Student: The target is tRNA pseudouridine synthase A from Chloroflexota.

Target sequence: MEERTVHSTDDDSDGATGGQPWRAALLVEYEGTRYAGFQLQVEDPTIQGELEQALAKFTGQGSRVRGASRTDSGAHAKGQVVDFLTSTQHPLEKFAPAMNFHLPEDINVLEAYRVDQDFNSRRCALSRTYQYSILNRLSPSPLRRLTHLWVREPLDVARMNEAAQLLVGTHDFRLLAVGHPEDRSAVRNVMRWDVTRNGDTVVIECESNGFMKQQIRKSNGILVEIGRGKYPVEKITQALEGNPGETPLLSAHGLCLISVKYPSSTRFGPE

Starting binder: SEKVEKLQKEALKKLAGLDPNTKMGKNYIKQIEVMKKEMEALLEGIKDPMQKYDLKQFIEDIDDDLNNGYFN

All structures and binding outcomes here are computed estimates, untested by experiment.

Could you assess whether Ile46Ser with Gln57Ile makes a better or worse binder in the model? Binder Ile46 has no steady target contact, while Gln57 lies against target Arg64 and Arg66.

Tutor: A better one, by prediction, so this variant becomes the running best. Ser46 makes no steady contact either, and Ile57 rests on the same arginines, perhaps suiting their hydrocarbon stems. Target Arg64 gains a hydrogen bond from binder Gln8 and a salt bridge from binder Asp54. Neither mutation can be credited separately.

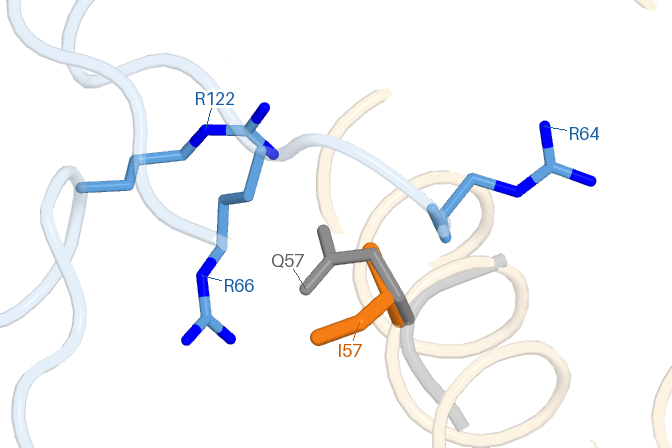
Gln57Ile beside target Arg64, Arg66 and Arg122, with the old side chain gray, the new one orange and target residues blue. The close-ups each come from a single predicted structure, whose polar contacts are dashed; the text goes by what most predictions agree on, which may be fewer bonds.

Student: I'm curious whether the Asn68Asp variant is predicted to hold the target more firmly. Binder Asn68, in the tail after helix 3, touches and hydrogen-bonds to target His180.

Tutor: No, about as firmly in the model, so the running best stays. Asp68 trades His180 for a salt bridge and backbone hydrogen bond with target Arg188, apparently an even exchange.

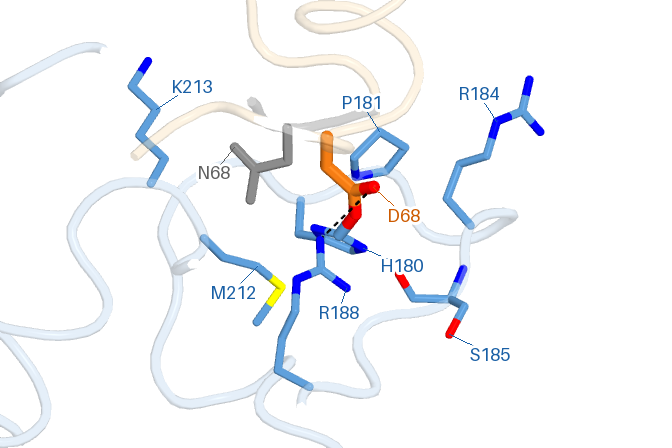
Asn68Asp among target His180, Pro181, Arg184, Ser185, Arg188, Met212 and Lys213.

Student: Where does Asn67Glu stand relative to the running best? Binder Asn67, at the end of helix 3, hydrogen-bonds to target Arg184.

Tutor: Ahead in predicted binding, and it is carried forward. Glu67 lies along that arginine and forms a salt bridge with it. A longer, negatively charged side chain probably complements it better than a neutral amide.

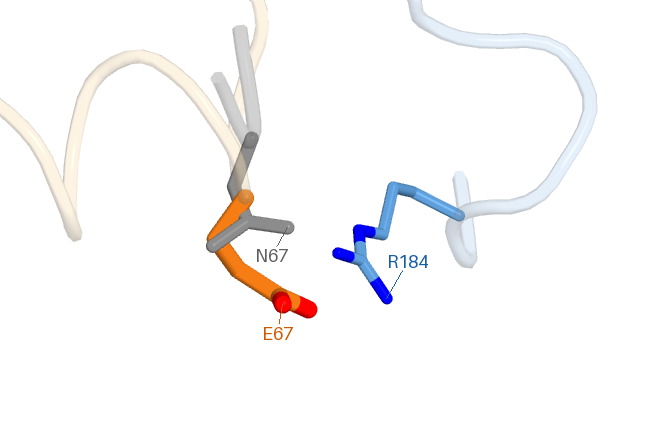
Asn67Glu beside target Arg184.

Student: Is Lys13Ile with Glu60Arg expected to make a better or worse binder? Binder Lys13, in helix 1, touches target Val42. Glu60, in helix 3, forms a salt bridge with target Arg66 and a hydrogen bond with target Asn120.

Tutor: A far worse one, by prediction, and it is dropped. The model cannot place this variant reliably, so its contacts are unknown. Putting a positive charge opposite target Arg66 is a plausible cause, though Lys13Ile may contribute.

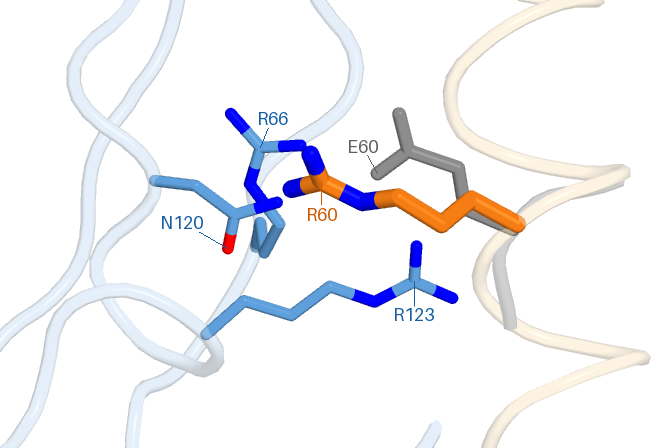
Glu60Arg, overlaid on the earlier design's pose, with target Arg66, Asn120 and Arg123.

Student: Is Tyr53Asp with Asn68Asp predicted to leave the target bound more firmly? Binder Tyr53, in helix 3, hydrogen-bonds to target Arg23 and lies against target Arg64, Phe84 and Leu85, also bonding to the backbone there. Binder Asn68 now hydrogen-bonds to target His180 and Arg188.

Tutor: Yes, more firmly in the model, making this the running best. The binder shifts position. Asp53 forms a salt bridge with target Arg23 and still touches Leu85, while Asp68 touches and hydrogen-bonds to target His180. Since Asn68Asp alone made little difference earlier, the charge pair at 53 is the likelier source, although the background has changed.

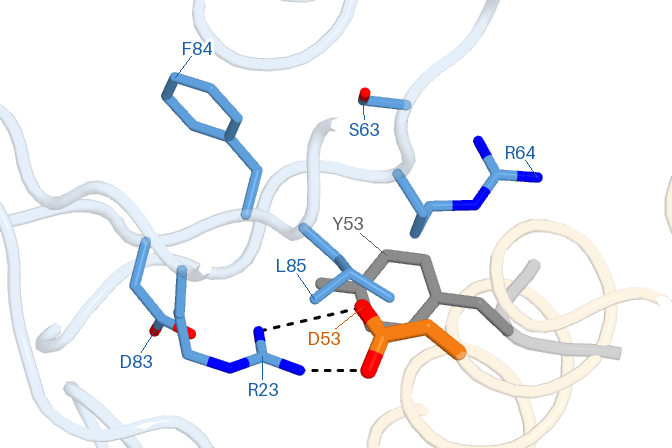
Tyr53Asp among target Arg23, Ser63, Arg64, Asp83, Phe84 and Leu85.

Student: Where does Gln8Tyr with Leu66Met stand? Binder Gln8, in helix 1, hydrogen-bonds to target Arg64, and Leu66, in helix 3, only grazes target Pro181 and Arg184.

Tutor: Behind the running best in predicted binding, so it is set aside. Met66 remains peripheral, while Tyr8 turns to target Gln39 and Leu40. The binder shifts, and its Asp54 loses the salt bridge to target Arg64. Weaker pairing with that arginine may outweigh the new contacts.

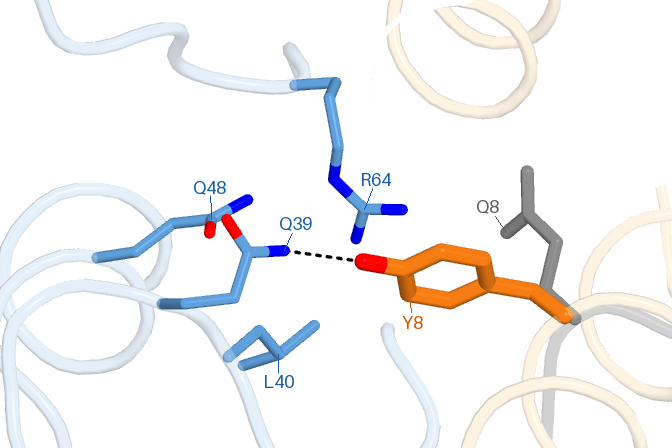
Gln8Tyr among target Gln39, Leu40, Gln48 and Arg64.

Student: Is the modelled binder better or worse with Asp53Asn and Gly69Gln? Its Asp53 pairs with target Arg23 and touches Leu85, and its Gly69, in the tail, brushes target Arg188 and Phe211.

Tutor: Neither; the prediction is comparable, and the running best stands. Asn53 hydrogen-bonds to target Arg23 and keeps Leu85, while Gln69 makes a backbone hydrogen bond with target Arg70. A neutral polar group may suffice at 53, or new tail contacts may offset the lost charge.

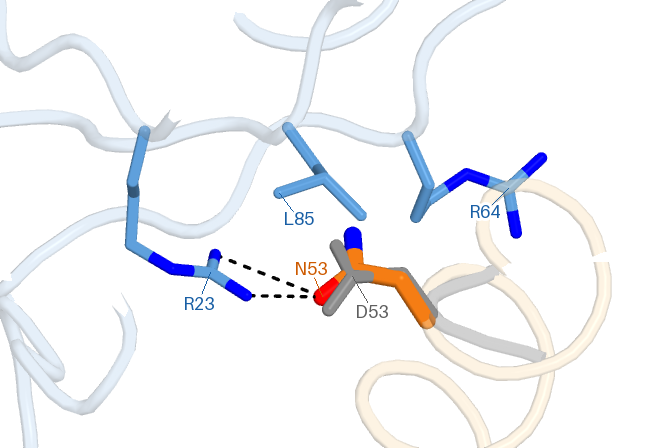
Asp53Asn beside target Arg23, Arg64 and Leu85.

Student: Is Lys13Pro with Pro20Thr expected to grip the target more firmly? Binder Lys13 touches target Val42, and Pro20, in the loop after helix 1, nestles against target Gly179 and Pro181.

Tutor: No, far less firmly by prediction, so neither is kept. Both new residues only skim the target, and the binder shifts, losing its Lys9 contact with target Val42 and its Asp54 salt bridge with target Arg64. Proline may distort helix 1, while threonine may fit the target loop less snugly.

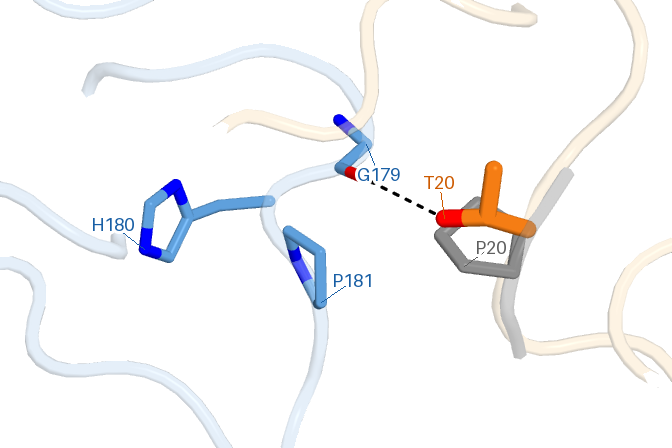
Pro20Thr beside target Gly179, His180 and Pro181.

Student: Where does Pro20Ile with Asp53Thr stand? Binder Pro20 meets target Gly179 and Pro181, and Asp53 has its salt bridge to target Arg23.

Tutor: Behind in predicted binding, and it is not retained. Ile20 keeps target Pro181 but loses Gly179. Thr53 hydrogen-bonds to target Arg23 and touches Leu85. Asparagine did much the same in a comparable variant, which casts suspicion on the loss of proline without proving it.

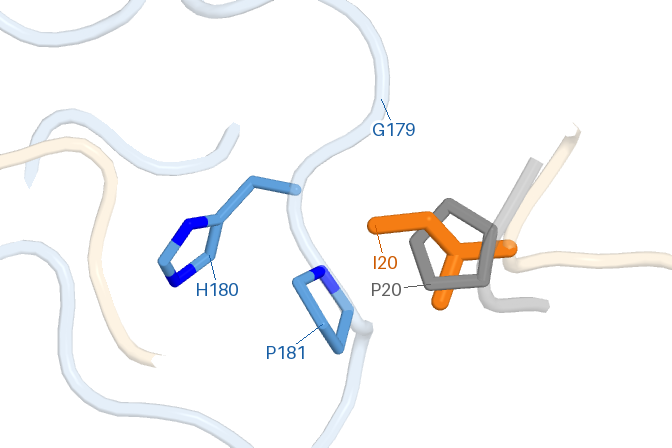
Pro20Ile beside target Gly179, His180 and Pro181.

Student: Could you assess Leu66Val with Phe71His? Binder Leu66 grazes target Pro181 and Arg184, and Phe71, in the tail, rests against target Arg122, Arg123 and Arg128.

Tutor: Predicted binding stays comparable, leaving the running best unchanged. Val66 hardly reaches the target. His71 moves to touch target Lys213 and forms a backbone-to-backbone hydrogen bond with target Arg70. The tail seems able to settle in more than one way.

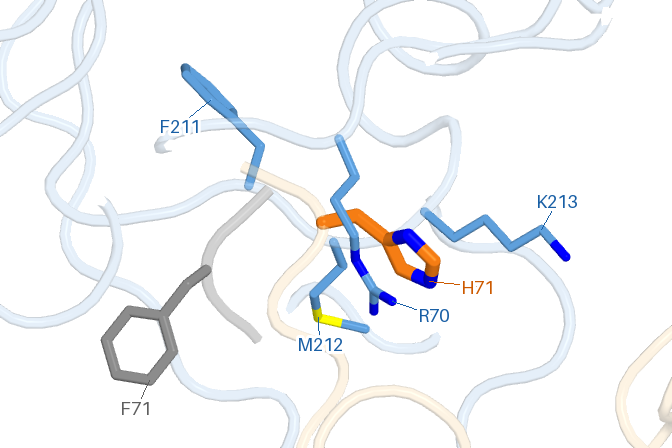
Phe71His, with the old binder overlaid on the new pose, among target Arg70, Phe211, Met212 and Lys213.

Student: Is Gln8Thr with Phe58Asp predicted to hold the target more firmly? Binder Gln8 hydrogen-bonds to target Arg64, which binder Phe58, in helix 3, only brushes.

Tutor: No, less firmly in the model, so it is dropped. Asp58 forms a salt bridge with target Arg64, but binder Asp54 loses its own, and the shorter Thr8 scarcely reaches that arginine. The new bridge thus seems only to replace an old one, and removing phenylalanine might also loosen the binder's core.

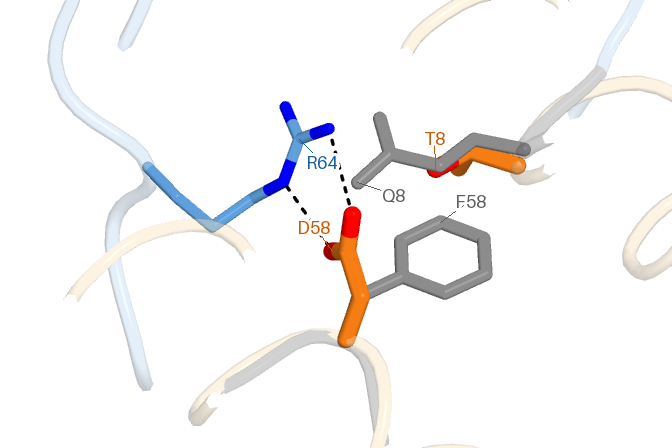
Gln8Thr and Phe58Asp beside target Arg64.

Student: Where does Pro20Ser with Asp53Ala stand? Binder Pro20 sits against target Gly179 and Pro181, while Asp53 engages target Arg23 and Leu85.

Tutor: Far behind in predicted binding, and it is discarded. Ser20 has no steady target contact, and Ala53 keeps target Leu85 but cannot bond to Arg23. Binder Asp54 again loses its salt bridge with target Arg64. Weakening separate anchors together probably explains the size of the drop.

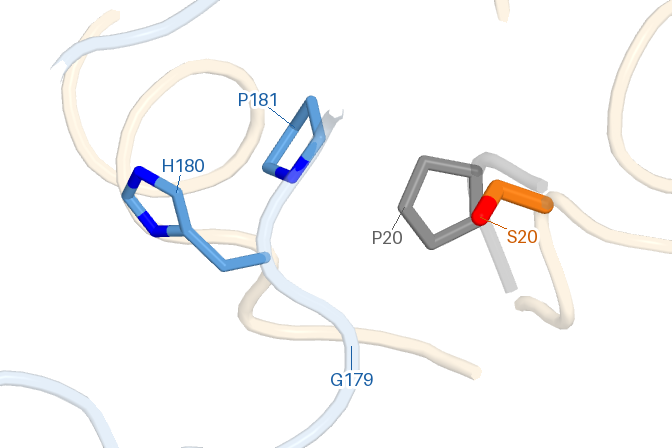
Pro20Ser beside target Gly179, His180 and Pro181.

Student: Does Tyr70His make a better or worse binder in the model? Binder Tyr70, in the tail, leans on target Arg188.

Tutor: Neither, by prediction, so the running best stays. His70 leans on target Arg70 instead, and binder Asp68 gains a backbone hydrogen bond to target His180. Either ring apparently finds an arginine to rest against.

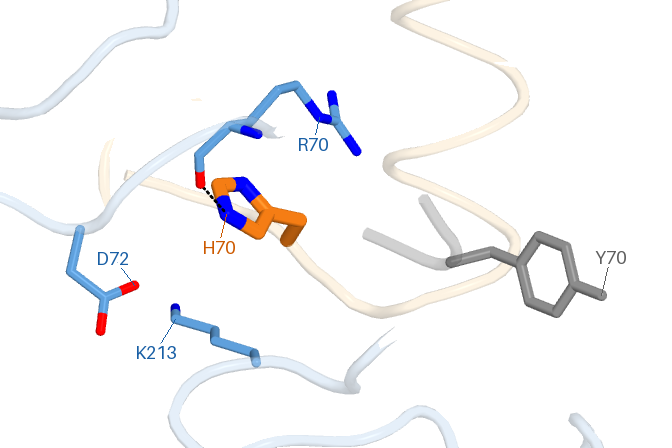
Tyr70His, with the old binder overlaid on the new pose, beside target Arg70, Asp72 and Lys213.

Student: Is Asp53Asn with Glu60Tyr expected to bind more firmly? Binder Asp53 pairs with target Arg23, and Glu60 bonds to target Arg66 and Asn120.

Tutor: No, far less firmly by prediction, and it is not kept. No trustworthy placement emerges, so there are no contacts to read. Asn53 was tolerated earlier, which points toward the loss of the glutamate and its salt bridge.

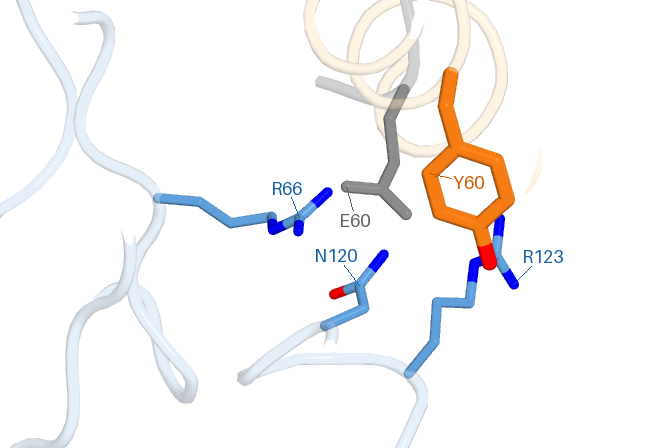
Glu60Tyr beside target Arg66, Asn120 and Arg123.

Student: Which design is best overall?

Tutor: The one carrying Ile46Ser, Tyr53Asp, Gln57Ile, Asn67Glu and Asn68Asp. It is predicted to bind far better than the start, with a confidently modelled interface.

Final binder: SEKVEKLQKEALKKLAGLDPNTKMGKNYIKQIEVMKKEMEALLEGSKDPMQKDDLKIFIEDIDDDLEDGYFN

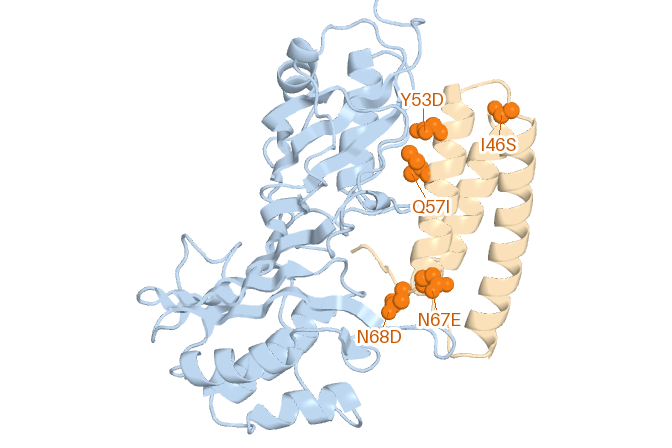
The whole final complex, with the target pale blue, the binder pale orange and side chains that differ from the start as orange spheres.

Student: What does this target want from a binder?

Tutor: The predictions favor an acidic helix 3 facing the target's arginines. Binder Asp53 pairs with target Arg23, Asp54 with Arg64, Glu60 with Arg66, Asp61 with Arg122, Asp64 with Arg122 and Arg123, and Asp65 with Arg70, though several of these were never varied. Glutamate is favored at binder position 67, beside target Arg184, and asparagine may also serve at 53.

Around these charges, the models favor binder Ile57 against target Arg64 and Arg66, Gln8 bonding to target Arg64, Lys13 against target Val42, and Pro20 against target Gly179 and Pro181. The tail is more permissive, accepting histidine at 70 or 71.

The predictions argue against arginine or tyrosine at binder position 60, proline within helix 1, and replacing Gln8, Lys13 or Pro20, although all those mutations came paired with another. They also give no reason to add a salt bridge that merely displaces an existing one.